Client: A glutamine on one strand of my target, a multi-ubiquitin domain-containing protein from an uncultured archaeon, meets both chains of an antibody Fv. How is it held?

The target sequence is: MENQNKDKDIKYTVNDKEQETDQKVMTPRAILEKAGIDPTLNYLVQIEGKKQISYKDSPDQNIEMHNNMKFISISTGPTPVS

The starting Fv is: VH: QVQLQESGPGLVKPSETLSLTCTVSGGSITTKDQYWGWIRQPPGKGLEWIGSIDYSRSTNYNPSLKSRVTISVDTSKNQFSLKMNSMTAADTAVYYCARLDILIFIGPGIKISFDIEYWGQGTLVTVSS VL: QSALTQPPSVSGAPGQRVAISCTGSSANIGAGNQVHWYQQLPRTAPKLLIYGLGLRASGVPDRFSGSQSGTSASLVITGLQPEDEADYFCQSLDSSTGAIVFGTGTKVTVL

The two are predicted to dock like this:
Amino acid sequence: MENQNKDKDIKYTVNDKEQETDQKVMTPRAILEKAGIDPTLNYLVQIEGKKQISYKDSPDQNIEMHNNMKFISISTGPTPVS
Amino acid sequence: QVQLQESGPGLVKPSETLSLTCTVSGGSITTKDQYWGWIRQPPGKGLEWIGSIDYSRSTNYNPSLKSRVTISVDTSKNQFSLKMNSMTAADTAVYYCARLDILIFIGPGIKISFDIEYWGQGTLVTVSS
Amino acid sequence: QSALTQPPSVSGAPGQRVAISCTGSSANIGAGNQVHWYQQLPRTAPKLLIYGLGLRASGVPDRFSGSQSGTSASLVITGLQPEDEADYFCQSLDSSTGAIVFGTGTKVTVL
């Protein structure tokens, strides 16, 4: 049984920057943190073709990870959340 | 790759009807969830959306132009067209055909928008006696 | 009639940062509708630059960025280059009419 292979890491992007994970499930919060983005000041959006899926209200939802997923982060801005 | 080309007269007399055709190549005008539109730009001025038609022939028009605009599709020729009645000097502009691409934002509700990635080269229409 | 207001012109020296505002209303940007940006070089058709929530169109360099908040949006160009001299237009959707609306346009001049 093989425990590690670099070809088995899941490759995805956050803000057009390459990311890798060996986790088959991640939360939006974890995706932001791994990319060095503060999840208290940003929320995650997943881009699937013409669809833009916001995780602003679900930062701890489980996301099944697979290759070529694309994410962006959106700042909640300098003003208080209203 | 989708390409769009406008054709029609460059000169129209006042009070007459403008008729322009956009020929689509590299893609089908019947593709679901694609929208086909007309935009104009008076010389030295900004862009104005005229209207659009989708694959099911549903139309949407700029309210300020709606009374004199008709957009139609000829699927056998892979073309869509603009007719604009009662032309005046104020209608002198470059006319563009375009493909509008829908974007769907899924959050606390669903919002749609349209961006315009594919434009024709534009054709100048002058309204003059 | 355009519903989105932009400054008529902005300018900067090469390498500098310029920002272009796009001010709408509660019926368009303020309704949560996304803002798209176009670059128009002289005697050419507009070219999509920024769409959706600040996504760059294919081939657009990362010195172009867009953001929006409230009833307004902004296009920022960092590292300004001579080829950036062009007209720039924002575009959104009017929720009350379903109409596509463009901004008034901004000429960027590179000094």

Consultant: That is target Gln52, numbering sequentially along each chain rather than by an antibody scheme. All structures and binding effects here are computed, and only experiments could confirm them.

In CDR-H3, heavy-chain Ile104 makes backbone-to-backbone hydrogen bonds with target Lys50 and Gln52, and heavy-chain Ile106 does so with Gln52 and Ser54, much as strands pair in a sheet. Between them, heavy-chain Phe105 rests on target Ser54. Light-chain Gln34 also hydrogen-bonds to target Gln52, while light-chain Leu53 and Leu55 cover a hydrophobic patch formed by target Val45, Ile72 and Ile74. Each mutant is built on and compared with the best design so far, called the reference.

Client: What happens with light-chain p.Gln34Glu in CDR-L1 and p.Leu53Phe in CDR-L2?

Consultant: The mutant ranks far worse. Glutamate keeps the hydrogen bond to target Gln52 but adds a charge, and phenylalanine keeps target Ile74 but loses Val45. Either the charge or the rigid ring may fit poorly, and their effects cannot be separated.

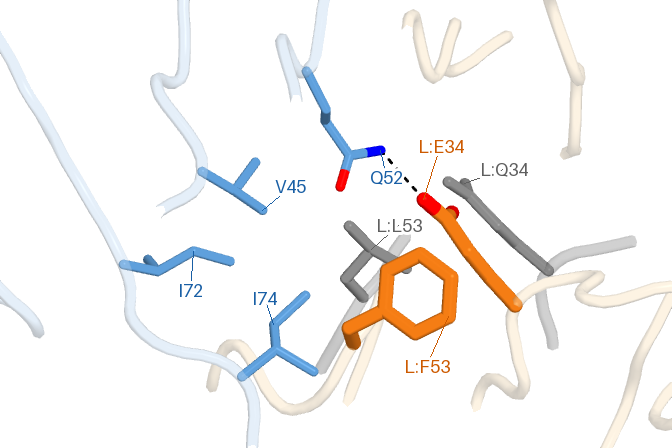
Light-chain p.Leu53Phe and p.Gln34Glu, with old side chains gray, new ones orange, and target Val45, Gln52, Ile72 and Ile74 blue. Throughout, dashed lines are the polar contacts of just the one model drawn; some don't hold up in repeat predictions, and the text doesn't count them.

Client: And heavy-chain p.Ile106Leu alone?

Consultant: It is expected to reduce affinity. Leucine preserves the backbone bonds and the contact with target Ile53, but no longer lies against Lys51. Isoleucine branches closer to the backbone, which probably suits this strand pairing better. A new salt bridge from heavy-chain Asp101 to target Lys50 does not compensate.

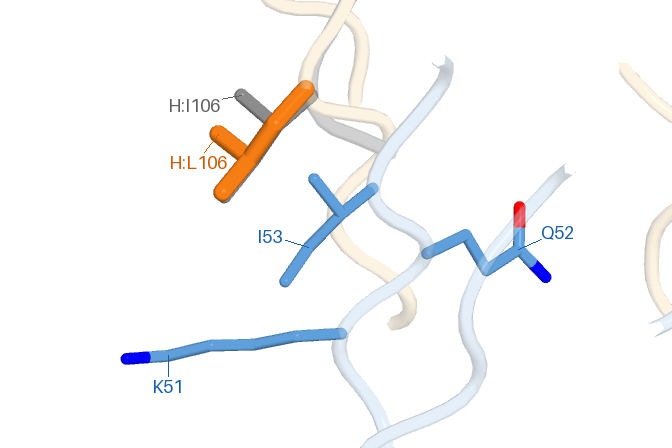
Heavy-chain p.Ile106Leu beside target Lys51, Gln52 and Ile53.

Client: What about heavy-chain p.Asp101Lys with p.Ile106Gln, both in CDR-H3?

Consultant: That pair ranks far worse, and the complex cannot be modelled reliably. Asp101 sits at the fringe of target Lys50, so lysine might be repelled there, while glutamine puts a polar group where isoleucine meets target Lys51 and Ile53.

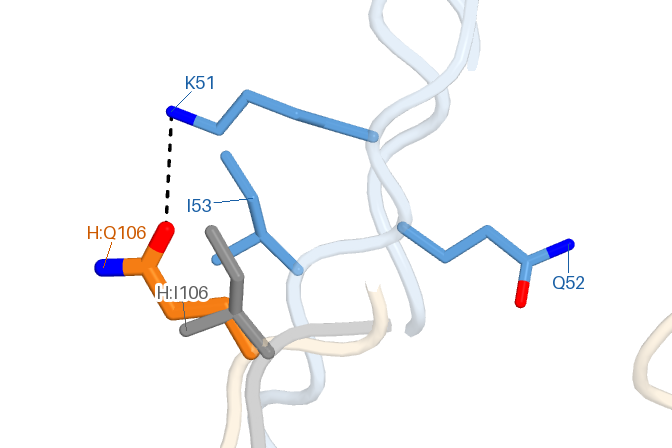
Heavy-chain p.Ile106Gln with target Lys51, Gln52 and Ile53.

Client: How does heavy-chain p.Phe105Ile fare?

Consultant: A large drop in affinity is expected. The side chain trades target Ser54 for Gln52. Heavy-chain Leu103 and light-chain Leu53 and Leu55 also close in on that glutamine, which loses its hydrogen bond to light-chain Gln34. Replacing the flat ring with isoleucine seems to disturb the centre of the site.

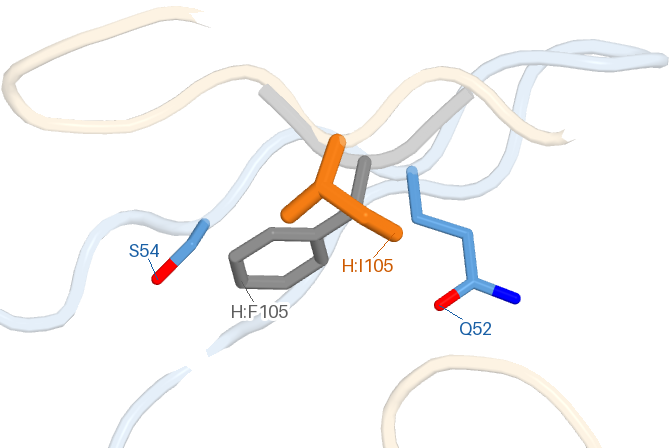
Heavy-chain p.Phe105Ile near target Gln52 and Ser54.

Client: Suppose heavy-chain p.Ile104Glu is combined with light-chain p.Leu53Asp.

Consultant: This ranks far worse, with no dependable placement of the Fv. The original isoleucine lies along target Lys51, and the leucine covers target Val45 and Ile74. Burying aspartate against that nonpolar surface is plausibly costly, though the glutamate may contribute.

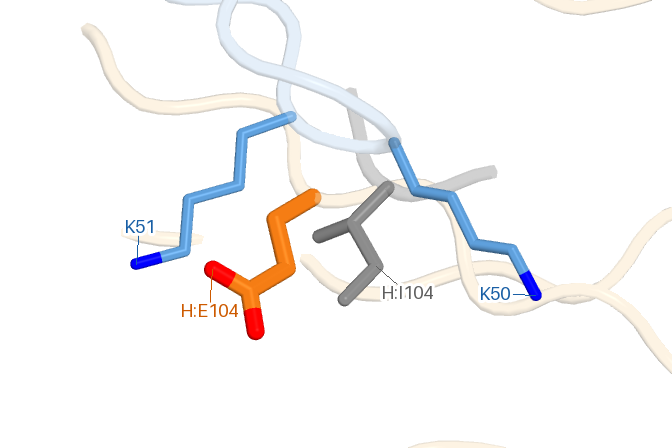
Heavy-chain p.Ile104Glu beside target Lys50 and Lys51.

Client: What does heavy-chain p.Pro108Arg do, further along CDR-H3?

Consultant: It is expected to enhance affinity, and this mutant becomes the reference. Proline only grazes target Asp57, whereas the long, positive arginine forms a salt bridge with it. The mutation stands alone, so it earns the credit, and the charge pair is the likely reason.

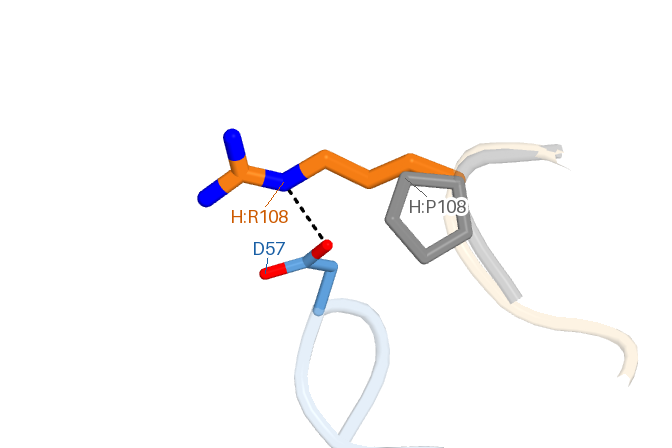
Heavy-chain p.Pro108Arg with target Asp57.

Client: How about heavy-chain p.Ile106Met with light-chain p.Leu53Glu and p.Arg56Ile?

Consultant: Together they rank far worse, and the binding arrangement is uncertain. Methionine replaces the branched side chain on target Ile53, glutamate brings charge to the hydrophobic patch, and a marginal contact between arginine and target Asp16 is put at risk. Any of these could matter.

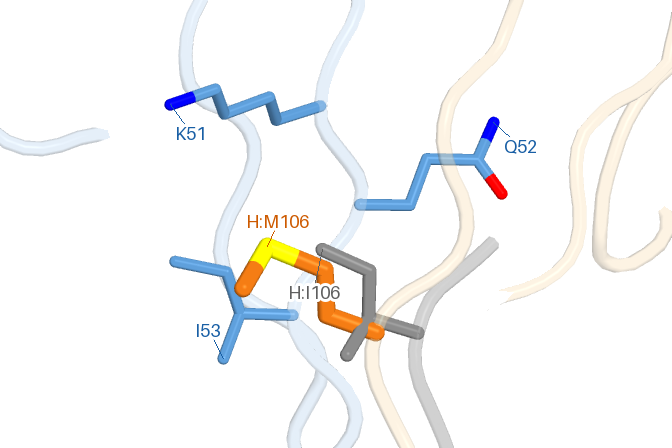
Heavy-chain p.Ile106Met near target Lys51, Gln52 and Ile53.

Client: And heavy-chain p.Asp101Asn plus light-chain p.Gln34Val?

Consultant: Predicted affinity falls sharply. In this reference, Asp101 forms a salt bridge with target Lys50, and Gln34 hydrogen-bonds to target Gln52. Neither replacement keeps a stable contact, which fits their chemistry: asparagine has no charge, and valine's side chain cannot hydrogen-bond.

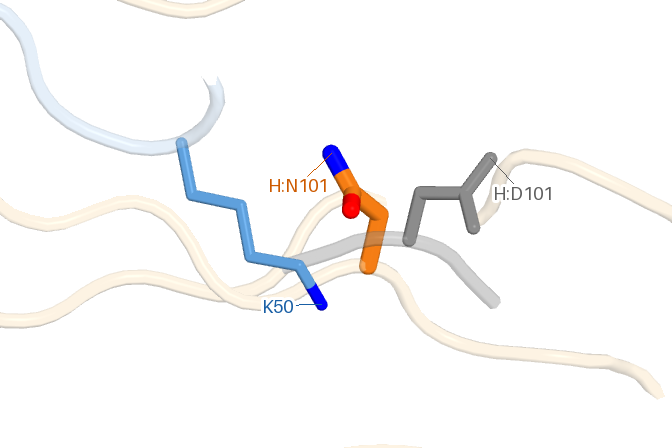
Heavy-chain p.Asp101Asn beside target Lys50.

Client: What comes of heavy-chain p.Ile104Met and p.Ile106Leu with light-chain p.Leu53Phe?

Consultant: The mutant ranks far worse and yields no trustworthy complex. The isoleucines it replaces touch target Lys51 and Ile53, and the leucine touches Val45 and Ile74. All the replacements are hydrophobic, suggesting that shape matters too, and p.Ile106Leu is already unfavorable alone.

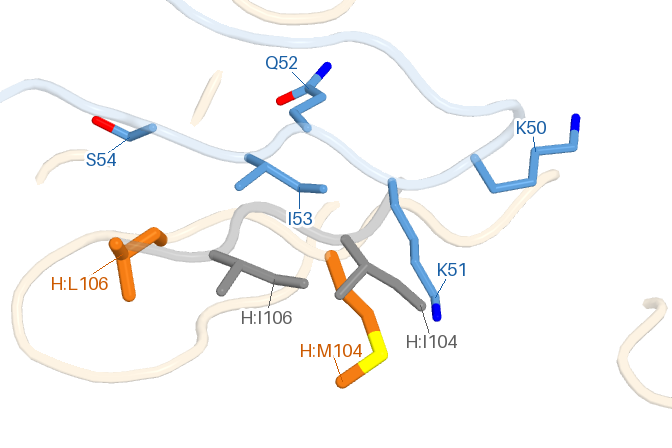
Heavy-chain p.Ile104Met and p.Ile106Leu, overlaid on the reference pose, with target Lys50 through Ser54.

Client: Take heavy-chain p.Asp101Val and p.Ile106Trp with light-chain p.Leu55Ile.

Consultant: They are expected to reduce affinity greatly. Valine cannot keep the salt bridge to target Lys50, tryptophan may be too bulky beside target Ile53, and isoleucine changes the shape offered to target Ile72. These remain inferences, since the mutant has no reliable structure.

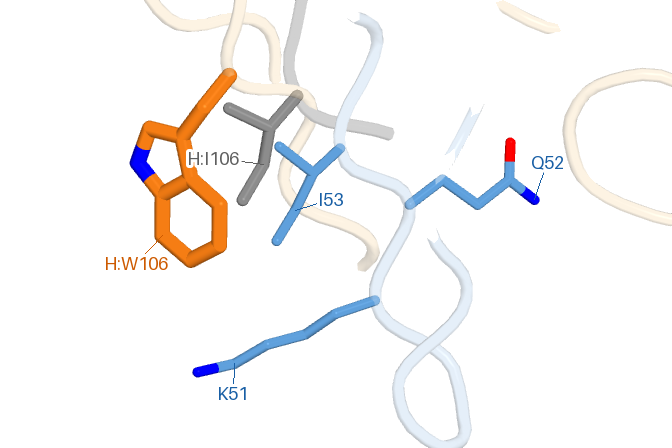
Heavy-chain p.Ile106Trp with target Lys51, Gln52 and Ile53.

Client: What of heavy-chain p.Leu103Val and p.Phe105Leu with light-chain p.Leu53Met?

Consultant: It ranks about level, so the reference stays. Valine settles against target Lys50, and the new leucine shifts from target Ser54 to Gln52. Methionine keeps target Val45 and Ile74, reaches Tyr43 and adds a backbone hydrogen bond to Gln52. A flexible nonpolar chain seems acceptable on the patch, although gains and losses may be cancelling.

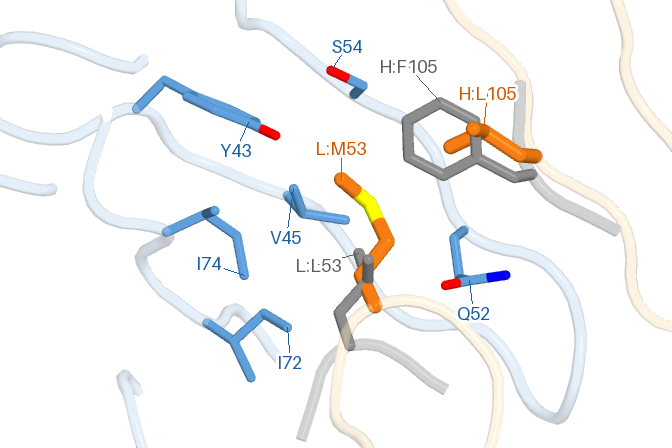
Light-chain p.Leu53Met and heavy-chain p.Phe105Leu among target Tyr43, Val45, Gln52, Ser54 and Ile74.

Client: And heavy-chain p.Leu103Ile with p.Ile104Thr?

Consultant: This ranks better, and both mutations enter the reference. Where leucine only skims target Lys50 and Gln52, isoleucine sits against both. Threonine keeps the backbone bonds but gives up target Lys51, which heavy-chain Ile106 now contacts. Light-chain Leu53 also reaches target Ile72. Both new residues are beta-branched and may favor an extended backbone, but neither can be credited alone.

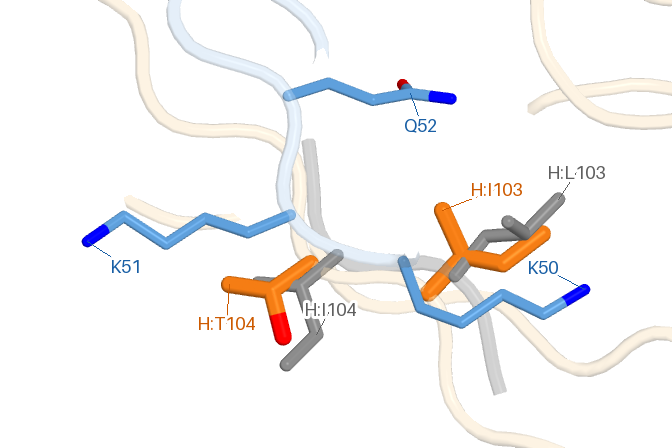
Heavy-chain p.Leu103Ile and p.Ile104Thr beside target Lys50, Lys51 and Gln52.

Client: How do heavy-chain p.Asp101Gln and light-chain p.Leu55Val compare?

Consultant: Much lower affinity is expected. Glutamine still touches target Lys50, as aspartate does in this reference, but lacks the complementary charge. Leucine spans target Ile47 and Ile72, while the shorter valine reaches only Ile47. Weaker attraction or thinner coverage of the patch could be responsible.

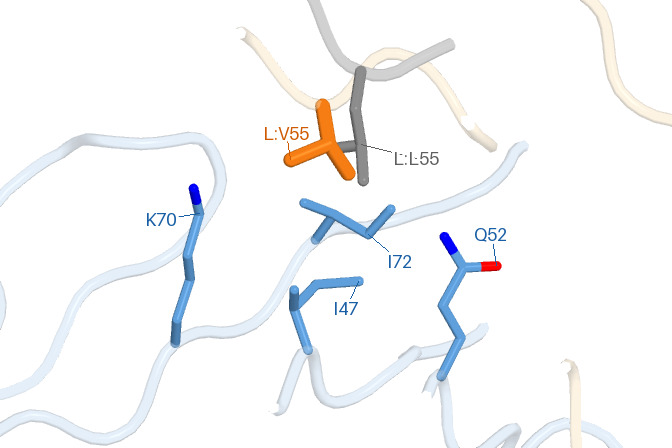
Light-chain p.Leu55Val near target Ile47, Gln52, Lys70 and Ile72.

Client: What about heavy-chain p.Asp101His by itself?

Consultant: It ranks far worse, and the Fv finds no convincing position. A larger, mostly neutral ring replaces the small acid beside target Lys50. This isolates the position as sensitive, though it does not distinguish charge from size or from an effect on the loop's shape.

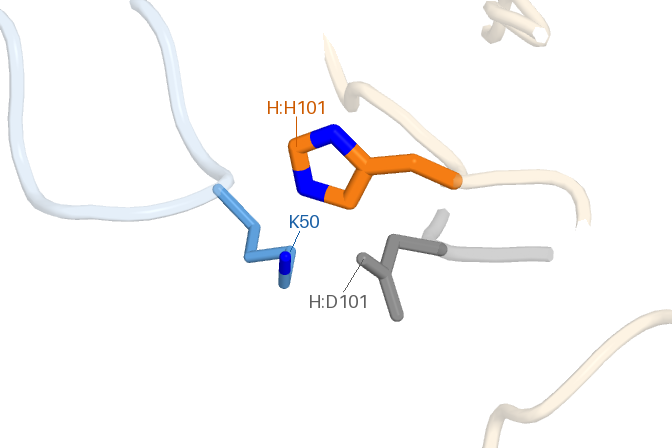
Heavy-chain p.Asp101His with target Lys50.

Client: Consider heavy-chain p.Ile106Thr and p.Asp115Trp with light-chain p.Leu53Gln.

Consultant: That set is expected to reduce affinity steeply, and its contacts are unresolved. In the reference, Asp115 of CDR-H3 forms a salt bridge with target Lys50, which tryptophan cannot do. Threonine offers less nonpolar surface to target Lys51, and glutamine puts an amide on the hydrophobic patch.

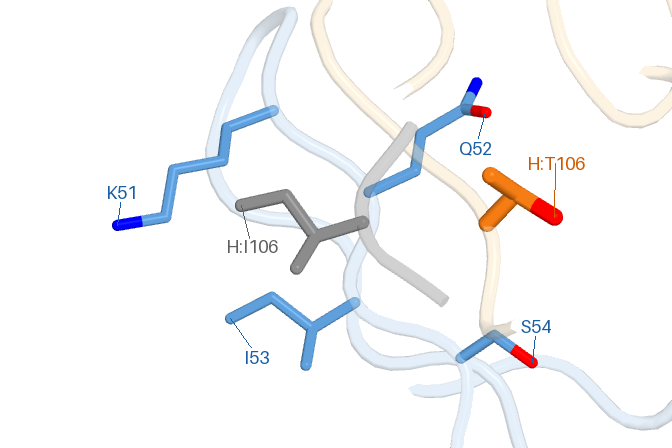
Heavy-chain p.Ile106Thr, overlaid on the reference pose, with target Lys51 through Ser54.

Client: And light-chain p.Gln34Val with p.Tyr51Phe in that chain's framework?

Consultant: The ranking is far worse, without a credible bound arrangement. Valine cannot supply glutamine's hydrogen bond to target Gln52, while the tyrosine only brushes target Lys50. That makes valine the likelier cause, although it never appears alone.

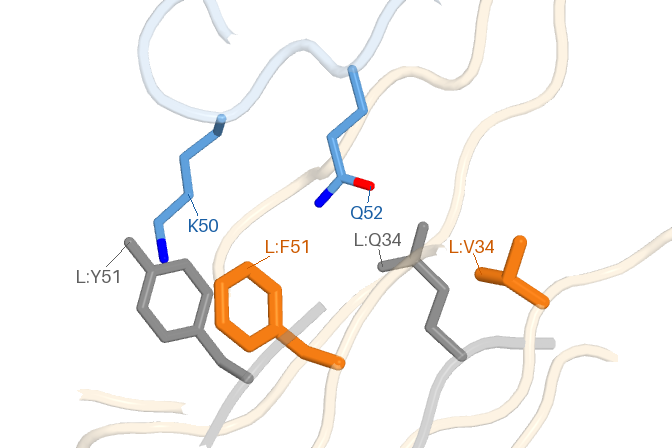
Light-chain p.Gln34Val and p.Tyr51Phe beside target Lys50 and Gln52.

Client: What follows from heavy-chain p.Ile103Thr and p.Phe105Leu with light-chain p.Leu53Asp?

Consultant: A large loss of affinity is predicted, and the geometry is undetermined. The heavy-chain mutations shrink side chains that lie against target Lys50, Gln52 and Ser54. Aspartate again brings charge toward target Val45, Ile72 and Ile74, where shedding its water would probably be costly.

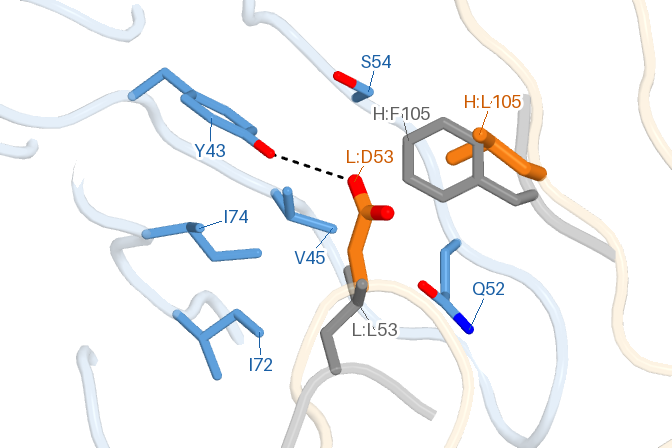
Light-chain p.Leu53Asp and heavy-chain p.Phe105Leu among target Val45, Gln52, Ser54, Ile72 and Ile74.

Client: How about heavy-chain p.Ile102Lys and p.Phe105Tyr with light-chain p.Ala31Gly?

Consultant: These are expected to enhance affinity, and all are carried forward. Phenylalanine lies against target Gln52 and Ser54, while tyrosine stays on Ser54 and adds a hydrogen bond to it. The CDR-H3 lysine, like the isoleucine it replaces, hardly meets target Lys50, and neither alanine nor glycine in CDR-L1 has a lasting target contact. Tyrosine offers the clearest explanation, but its effect is not isolated.

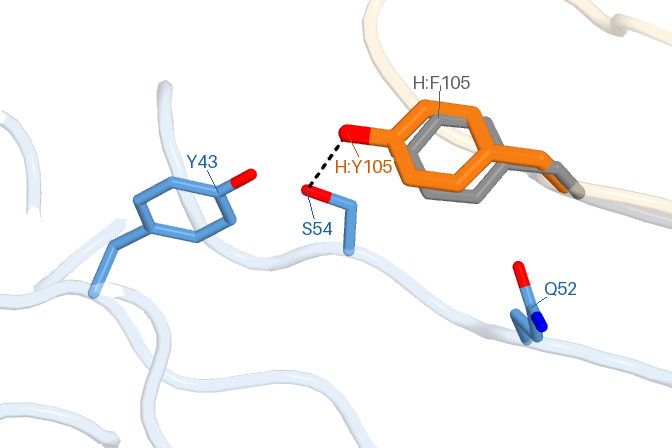
Heavy-chain p.Phe105Tyr near target Tyr43, Gln52 and Ser54.

Client: Which design is best overall?

Consultant: That latest mutant, which ranks far better than the start and has a confidently predicted interface. It carries heavy-chain p.Ile102Lys, p.Leu103Ile, p.Ile104Thr, p.Phe105Tyr and p.Pro108Arg, plus light-chain p.Ala31Gly.

Its sequence is: VH: QVQLQESGPGLVKPSETLSLTCTVSGGSITTKDQYWGWIRQPPGKGLEWIGSIDYSRSTNYNPSLKSRVTISVDTSKNQFSLKMNSMTAADTAVYYCARLDKITYIGRGIKISFDIEYWGQGTLVTVSS VL: QSALTQPPSVSGAPGQRVAISCTGSSANIGGGNQVHWYQQLPRTAPKLLIYGLGLRASGVPDRFSGSQSGTSASLVITGLQPEDEADYFCQSLDSSTGAIVFGTGTKVTVL

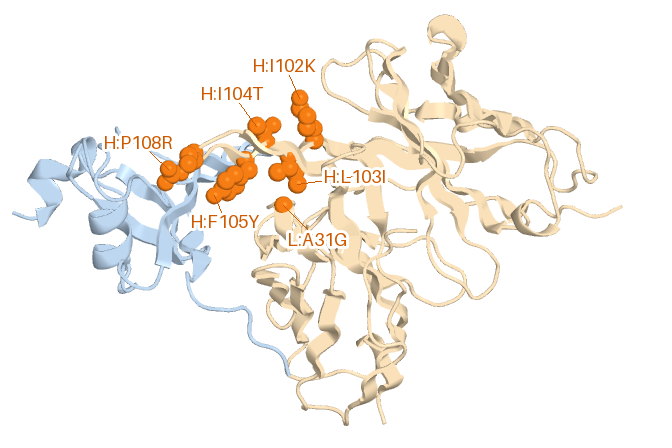
The whole final complex, with the target pale blue, the binder pale orange and side chains that differ from the start as orange spheres.

Client: So what does this target want from a binder?

Consultant: The predictions favor a CDR-H3 that pairs its backbone with target Lys50, Gln52 and Ser54 through heavy-chain positions 104 and 106. Along that heavy-chain stretch, they favor beta-branched Ile103, Thr104 and Ile106, with an aromatic residue at 105, where tyrosine can hydrogen-bond to target Ser54. Complementary charges flank it: heavy-chain Asp101 and Asp115 at target Lys50, and heavy-chain Arg108 at target Asp57.

On the light chain, they favor Gln34 as a hydrogen-bond partner for target Gln52, and leucines at 53 and 55 over target Val45, Ile47, Ile72 and Ile74, with methionine possibly tolerated at 53. Light-chain framework residues also touch target Thr79 and Ser82, but no mutant tests them.

The clearest things to avoid, from single mutations, are histidine at heavy-chain 101, isoleucine at 105 and leucine at 106. Combined mutants also argue, less directly, against polar or aromatic residues at light-chain 53, valine at light-chain 34 or 55, and removing the acids near target Lys50.